Mutations in a minibinder against a DUF167 domain-containing protein

The target was a DUF167 domain-containing protein from Candidatus Dojkabacteria bacterium.

Target sequence: MIINVKVTTRSRKSDVKVSDGVYLVSLKSLPFKNKANIELINTLSSYFNVSKSSIKILRGLKSRHKLVEIKQDDT

Starting binder sequence: NNSSKLAKKYEKIMKQQAKFMQKHDDFLDEFEAGGGNSEEDLKKIKESSKTYDKQWDEFIKAQKAIQKEQQ

In silico complex, binder last:
Amino acid sequence: MIINVKVTTRSRKSDVKVSDGVYLVSLKSLPFKNKANIELINTLSSYFNVSKSSIKILRGLKSRHKLVEIKQDDT
Amino acid sequence: NNSSKLAKKYEKIMKQQAKFMQKHDDFLDEFEAGGGNSEEDLKKIKESSKTYDKQWDEFIKAQKAIQKEQQ
């Protein structure tokens, strides 16, 4: 499954919302370090209830607009 | 048939979006490699970000429109 993600950093809390087929993800991390991408993967792992290895950022590693792959192999 | 044509159209838009996003990733990488801290450079990044946001929104609209056509 491939999803469109829009990230907001420096938020007070981690959160996931869906609007118009876009996953709006709020993160606490700072934008200029790899920590934001790590937090994004952790947040989506919890939201979709899948392993962190099931989540891959395909595009937008340094951008707030990301194309993310979620592998859901189990039934 | 119409369903097969719409699936190909959706795939084409997704490929265009991925290519567009890759070009922006490459722009940001080149900018950082070039030192990228002048006032002129920061202005270029700000202008590029506005254009990128608009084009990304257009890809989202196009994807939604194709799914509507499938109904």

All structures and changes in binding were computed predictions, and none was checked by measurement.

Design 1 introduced Q22K, W56M and Q67H into the starting binder. In helix 1, Gln22 had packed against and hydrogen-bonded to target Arg59. In helix 2, Trp56 had lain on target Val22 and His65, while Gln67 had no lasting contact. Note on these mutations: predicted affinity improved, and this design became the parent sequence. Lys22 still lay against target Arg59, Met56 kept only target His65, and His67 reached target Asp20 and Gly21. Binder Lys64 gained packing on target Val22 but lost its salt bridge to Asp20, and binder Tyr52 and Asp53 lost contacts with target His65. The added packing may have outweighed these losses.

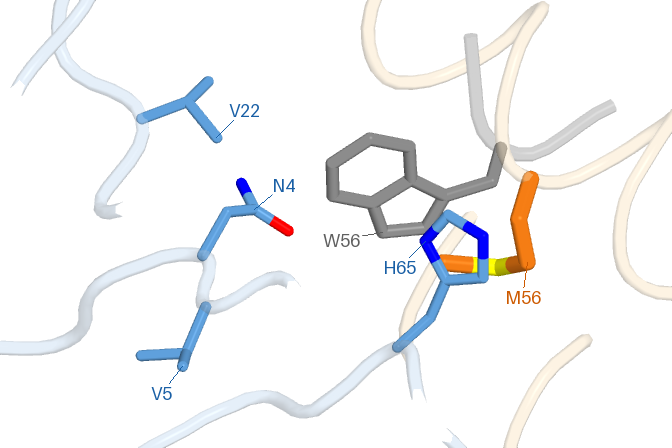
W56M beside target Asn4, Val22 and His65, with the old side chain in gray, the new one in orange and target residues in blue. In every panel, a dashed line is a polar contact in that particular model; the text goes by what most predictions agree on, which may be fewer bonds.

Design 2 combined A18H, D29N, K64V and K68A. The backbone of Ala18 had hydrogen-bonded to target Arg59, Asp29 had formed a salt bridge with target Lys62, Lys64 had packed on target Asp20 and Val22, and Lys68 had grazed that aspartate. Relative to the parent sequence, predicted binding was about equal, and the mutations were not kept. His18 packed on target Leu58 and Leu67, and Asn29 held target Lys62 through a hydrogen bond. Val64 only brushed the target's Asp20 loop, and Ala68 lost touch with it. Gains and losses may have cancelled.

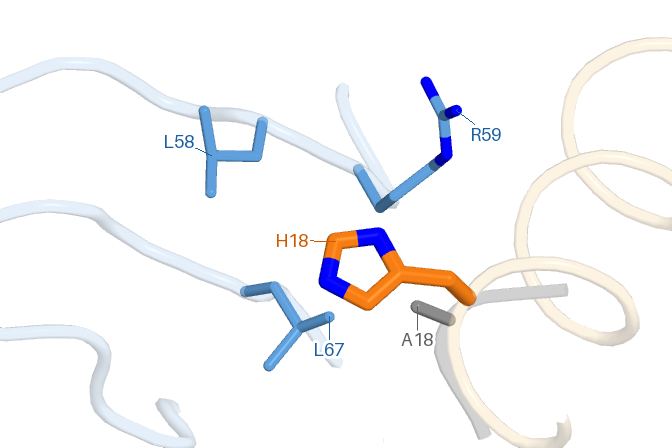
A18H beside target Leu58, Arg59 and Leu67.

Design 3 carried A18V, D25I, D57G and K64L. Ala18 and Lys64 had the contacts just described, Asp25 had hydrogen-bonded to the backbone of target Gly60, and Asp57 had paired with target Lys6. According to the prediction, this variant bound far worse than the parent sequence, and it was dropped. No reliable binding arrangement emerged. Isoleucine and glycine could not replace the aspartates' polar interactions, and glycine may also have loosened helix 2.

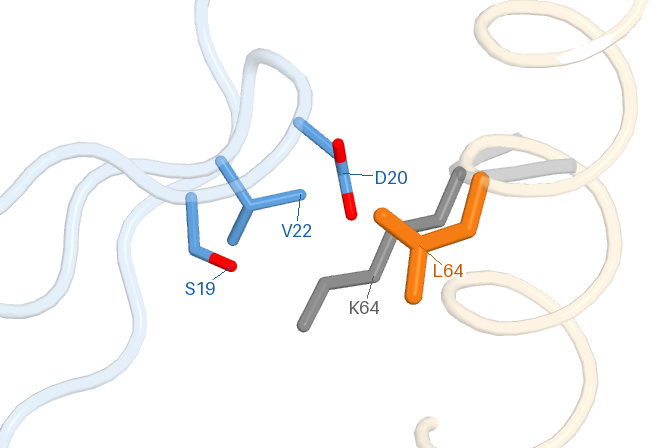
K64L, overlaid on the parent's pose, beside target Ser19, Asp20 and Val22.

Design 4 made M14Y, M21Y, L28Y and D57S. Along helix 1, Met14 had touched target Leu67, Met21 target Arg59, Lys66 and Leu67, and Leu28 target Lys62. Asp57 had supplied the salt bridge to target Lys6. The computed consequence was much weaker binding, so the parent sequence stayed. The complex could not be modelled with confidence. Three aromatic rings may have crowded a face fitted by more flexible side chains, and serine could not maintain the charge pair.

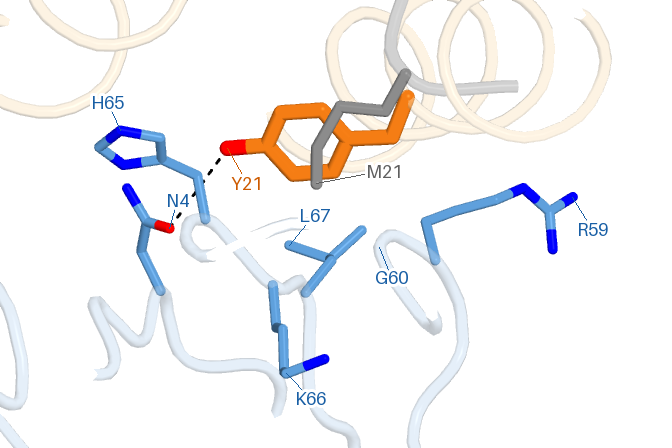
M21Y beside target Arg59, His65, Lys66 and Leu67.

Design 5 brought in Q17I, I60L, Q63F and K68R. Gln17 and Gln63 had both hydrogen-bonded to target Asn4, Ile60 had packed on target Asn4 and Val22, and Lys68 had just reached target Asp20. Note on this set: affinity was predicted to rise, and it became the parent sequence. Ile17 packed on target Leu67, Leu60 kept its predecessor's partners, and Phe63 covered target Gly21 and Val22. Arg68 lay against target Asp20 and formed a salt bridge, while binder Asp53 and Asp57 gained hydrogen bonds to target His65. Burying nonpolar surface and adding a charge pair plausibly repaid the loss of the glutamines' hydrogen bonds, though no single mutation could be credited.

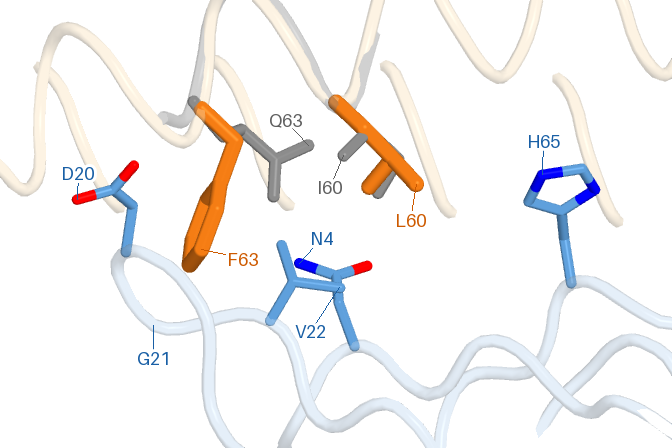
I60L and Q63F beside target Asn4, Gly21 and Val22.

Design 6 comprised N2R, A18S, S48A and Y52H. Asn2 and Ser48 had no regular target partner, Ala18 had bonded to target Arg59 through its backbone, and Tyr52 had skimmed target Ser63 and His65. Relative to the parent sequence, this was a better binder in the model, and all four mutations were carried forward. Ser18 kept the backbone bond and added a side-chain hydrogen bond to target Arg59. Arg2 and Ala48 stayed out of contact, and His52 only brushed target Ser63. The new hydroxyl offered the clearest explanation, but it was not tested alone.

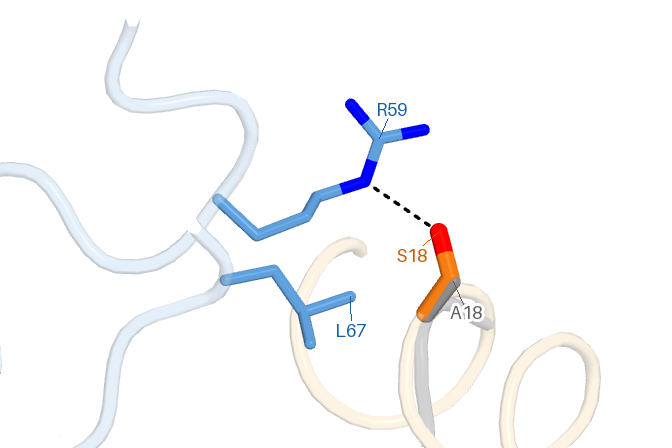
A18S beside target Arg59 and Leu67.

Design 7 contained Y10S, M21R, L28E and D29Y. Tyr10 had lightly touched target Ile2, and Met21 had nestled among target Arg59, His65, Lys66 and Leu67. Leu28 had packed on target Lys62, with Asp29 pairing with its charge. According to the prediction, binding was far poorer, and the design was discarded. It had no dependable docked structure. Arg21 would have brought positive charge close to target Arg59 and Lys66, a plausible penalty alongside the removal of Asp29.

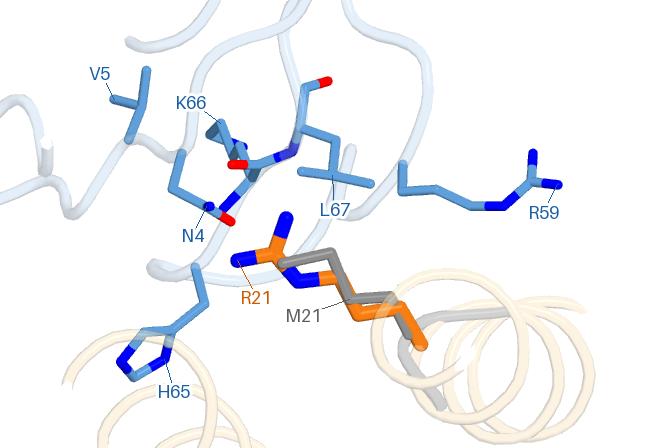
M21R, overlaid on the parent's pose, beside target Arg59, His65, Lys66 and Leu67.

Design 8 altered helix 2 with D57Y, F63E, K64Y and R68Y. Asp57 had engaged target Lys6 and His65, Phe63 target Gly21 and Val22, Lys64 target Asp20 and Val22, and Arg68 target Asp20. The modelled consequence was a large loss of binding, and nothing was kept. The binder's placement became uncertain. The mutations removed the charges behind the salt bridges to target Lys6 and Asp20 and put a carboxylate at a nonpolar patch, any of which could have contributed.

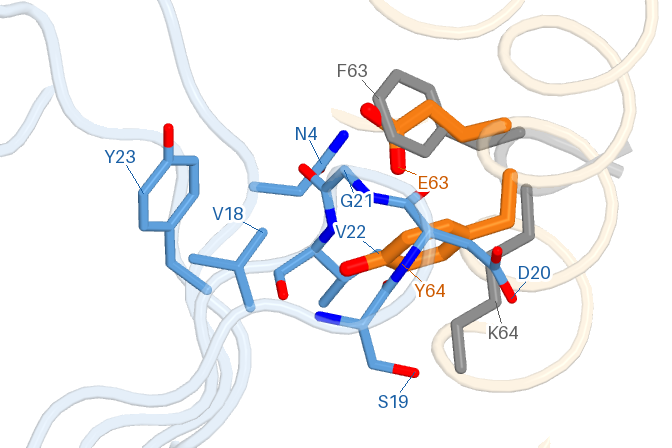
K64Y and F63E, overlaid on the parent's pose, beside target Ser19, Asp20, Gly21 and Val22.

Design 9 made M21A alone, shortening the side chain that had lain among target Arg59, His65, Lys66 and Leu67. Note on M21A: it weakened predicted affinity, so methionine stayed. Ala21 reached only target Arg59, and binder Ser18 lost its hydrogen bonds to that residue. Methionine therefore seemed both to fill this site and to support the neighbouring polar contacts.

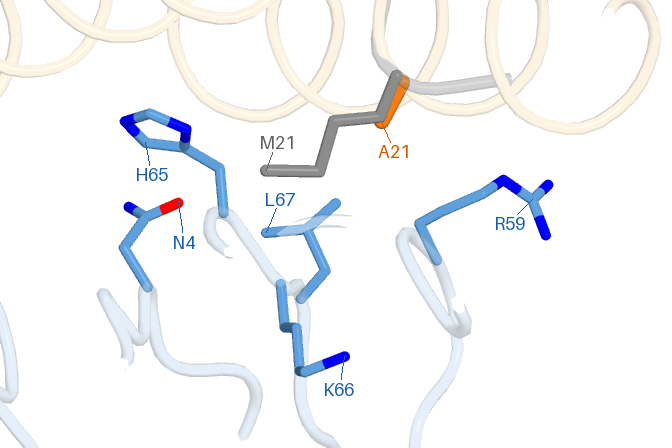
M21A beside target Arg59, His65, Lys66 and Leu67.

Design 10 reversed a charge in helix 2 with E40K, where Glu40 had made no persistent target contact. Relative to the parent sequence, the result was an equivalent binder by prediction, and it was not adopted. Lys40 also stayed clear of the target, which probably explained why its charge mattered little.

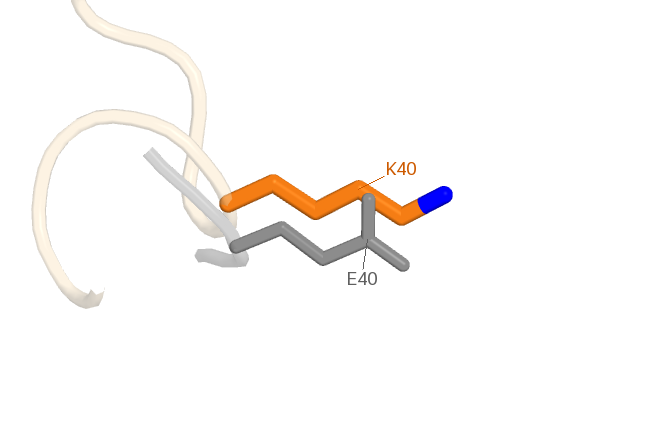
E40K, with no target residue close enough to be drawn.

Design 11 made Q70L near the end of helix 2, where Gln70 had no stable partner on the target. According to the prediction, the variant bound better, and it became the parent sequence. Leu70 formed no stable contact either, so the interface contacts did not explain the gain.

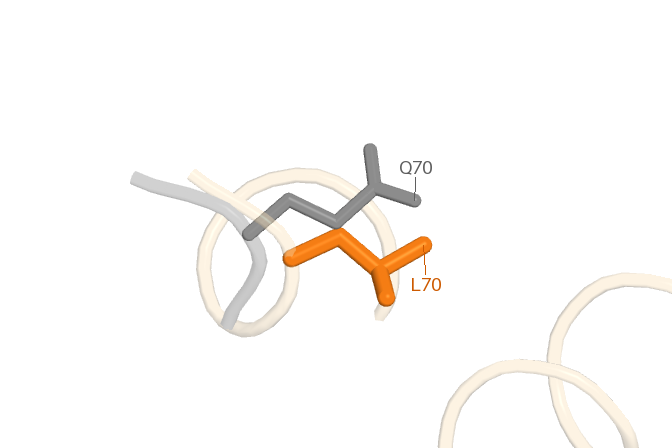
Q70L, with no target residue near enough to appear.

Design 12 made M21E, putting an acid in place of the methionine packed on target Arg59, His65, Lys66 and Leu67. Its computed effect was a steep fall in binding, and it was rejected. No trustworthy complex was obtained. Although the site had basic residues, it apparently called for nonpolar packing, and partly burying a carboxylate may have cost more than charge attraction returned.

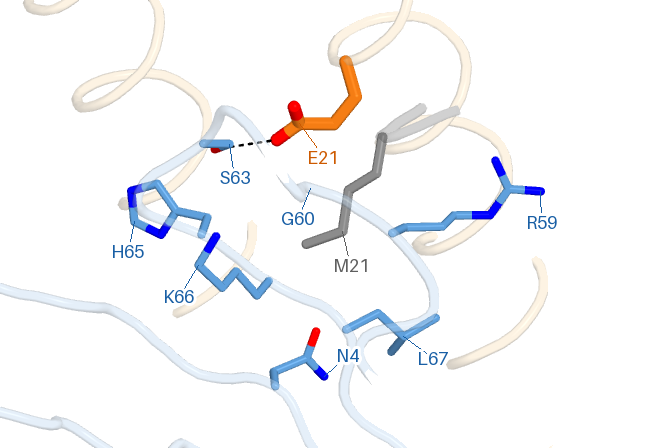
M21E beside target Arg59, Gly60, His65, Lys66 and Leu67.

Design 13 applied M21A to the parent sequence that now held Leu70, where Met21 had the same target neighbours. Note on this repeat: predicted affinity fell, and the mutation was again set aside. Ala21 retained only target Arg59, binder Ser18 lost its bonds to that arginine, and binder Met14 lost its packing on target Ile2. This suggested that Met21 helped seat a longer stretch of helix 1.

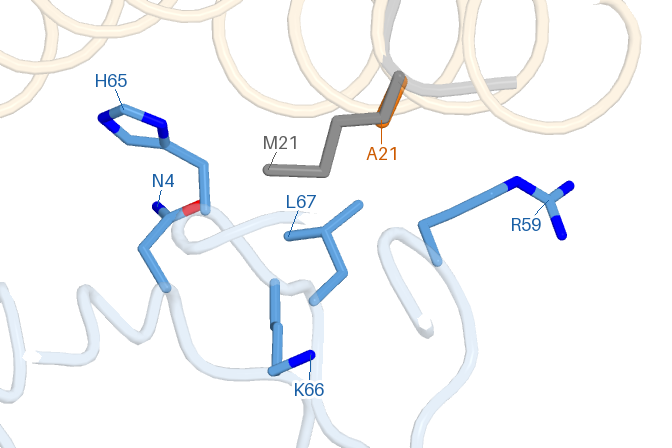
M21A with target Asn4, Arg59, His65, Lys66 and Leu67.

Design 14 combined Y10M, M56T, F63N and H67R. Tyr10 had grazed target Ile2, Met56 had rested on target His65, and Phe63 had covered target Gly21 and Val22. His67 had packed on target Asp20 and Gly21 and hydrogen-bonded to the backbone of the former. Relative to the parent sequence, this was predicted to be a far poorer binder, and it was not retained. Its position on the target was unresolved. Smaller, more polar residues at 56 and 63 probably gave up packing, and arginine may not have reproduced the histidine's fit.

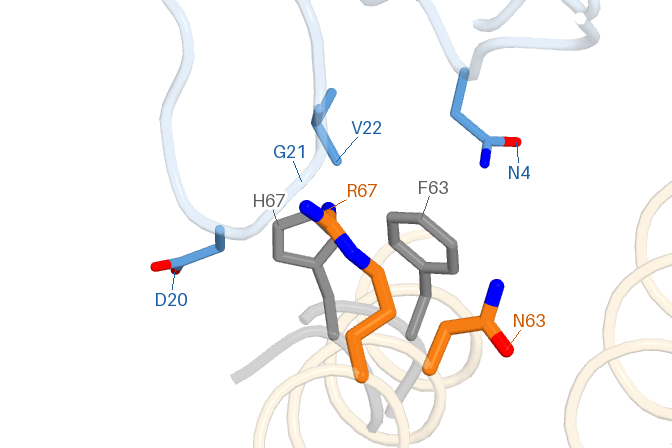
H67R and F63N beside target Asn4, Asp20, Gly21 and Val22.

Design 15 carried M14R, I17Y, D53Y and R68K. Met14 had packed on target Ile2, and Ile17 on target Leu67. Asp53 had lain against target Arg64 and His65, forming a salt bridge with the arginine, and Arg68 had paired with target Asp20. According to the prediction, binding was much worse, leaving the parent sequence in place. No convincing bound structure was found. Added charge and bulk at the nonpolar contacts, together with loss of the acid at 53, were possible causes.

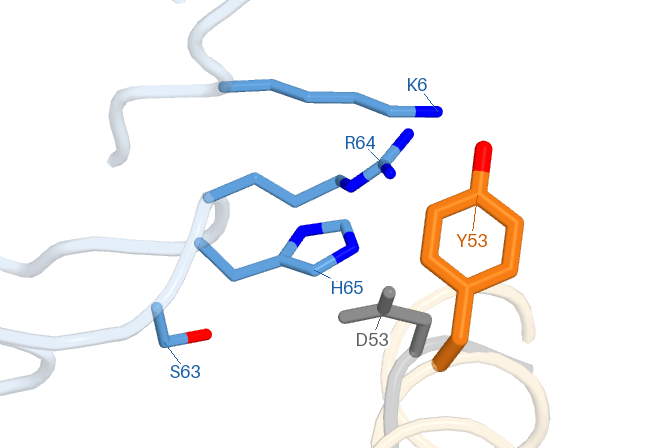
D53Y, overlaid on the parent's pose, beside target Lys6, Ser63, Arg64 and His65.

Design 16 introduced E32Y, D53E and K64N. Glu32 had packed against target Lys62 and paired with its charge, Asp53 had engaged target Arg64 and His65, and Lys64 had stretched over target Ser19, Asp20 and Val22. The predicted consequence was a large drop in binding, and the design was set aside. Tyr32 kept the packing without the salt bridge, whereas Glu53 kept the salt bridge without the packing. Asn64 touched only target Asp20, and binder His67 lost its hydrogen bond to that residue's backbone. Losses at several sites probably added up, since shortening residue 64 had been tolerated in design 2.

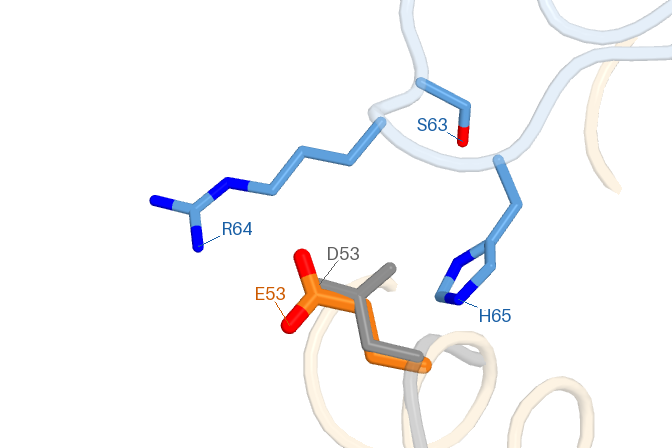
D53E beside target Ser63, Arg64 and His65.

Design 17 made A7L, K23R and E30D in helix 1, at positions with no sustained target contact. Note on these three: predicted affinity was essentially unchanged, and they were not carried forward. The new side chains likewise made no sustained contact, consistent with tolerance away from the interface.

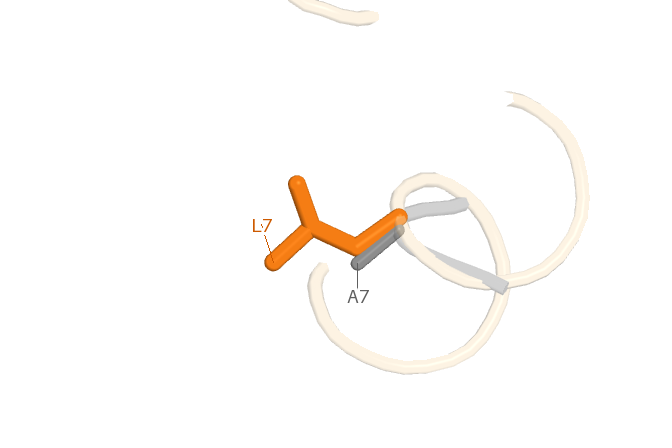
A7L, with no target residue close enough to be shown.

Design 18 made S3R near the start of helix 1, where Ser3 had not engaged the target. Relative to the parent sequence, modelled binding was about the same, so serine stayed. Arg3 found no partner, and its added charge appeared to matter little there.

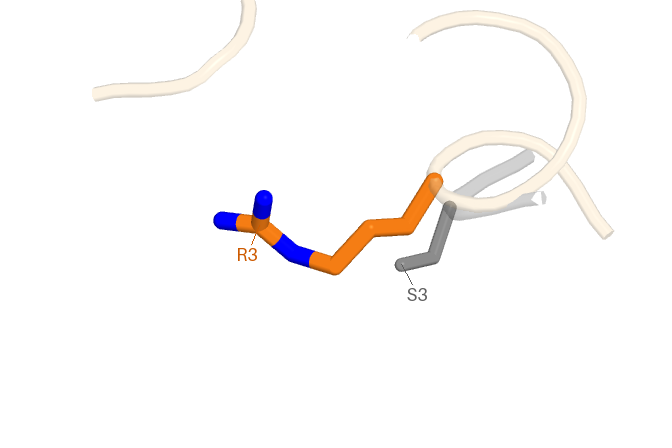
S3R, with no target residue within drawing distance.

Design 19 comprised K22R, L28N, E32H and M56L. Lys22 had packed on target Arg59, Leu28 had brushed target Lys62, Glu32 had packed and paired with that lysine, and Met56 had rested on target His65. According to the prediction, the variant bound far worse, and it was dropped. Its binding mode could not be assigned reliably. As in design 16, the acid at 32 was gone, but the accompanying mutations prevented blaming that alone.

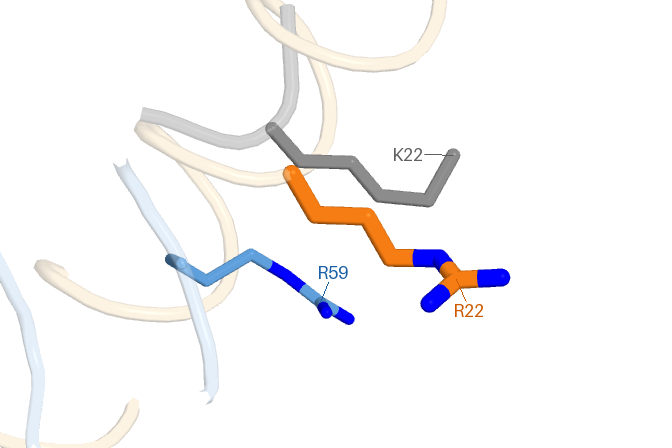
K22R beside target Arg59.

The best sequence overall was design 11, predicted to bind far better than the starting binder and with a confidently modelled interface. It carried N2R, Q17I, A18S, Q22K, S48A, Y52H, W56M, I60L, Q63F, H67 from the Q67H mutation, K68R and Q70L.

Final binder sequence: NRSSKLAKKYEKIMKQISKFMKKHDDFLDEFEAGGGNSEEDLKKIKEASKTHDKQMDEFLKAFKAIHRELQ

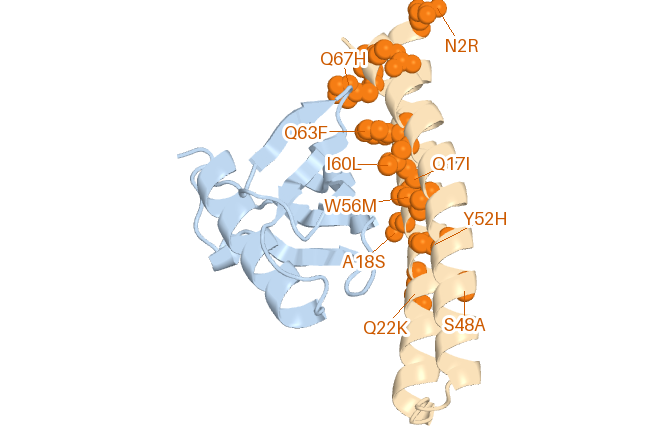
The whole final complex, with the target in pale blue, the binder in pale orange and side chains that differ from the start as orange spheres.

The predictions favored nonpolar packing on the target's strands, bordered by polar contacts with its loops. The best-supported requirement was binder Met21, whose long, uncharged side chain lay among target Arg59, His65, Lys66 and Leu67. The other nonpolar contacts were binder Met14 on target Ile2, Ile17 on target Leu67, Met56 on target His65, Leu60 on target Asn4 and Val22, and Phe63 on target Gly21 and Val22.

Around these, the favored design met target Arg59 with a small hydroxyl at binder position 18 and a lysine at 22. Binder acids served the target's Gly60 backbone (Asp25), Lys62 (Asp29 and Glu32), Arg64 (Asp53) and Lys6 (Asp57), although asparagine at 29 was tolerated in one combination. The target's Asp20 loop was held by binder Lys64, His67 and Arg68.

The predictions argued against shrinking Met21 or making it acidic. They also disfavored combinations that put tyrosines across the contact face, replaced Phe63 with a polar residue or removed the acids at 25, 32, 53 or 57, though those effects were never isolated. Mutations away from the interface usually changed little, with Q70L an unexplained exception.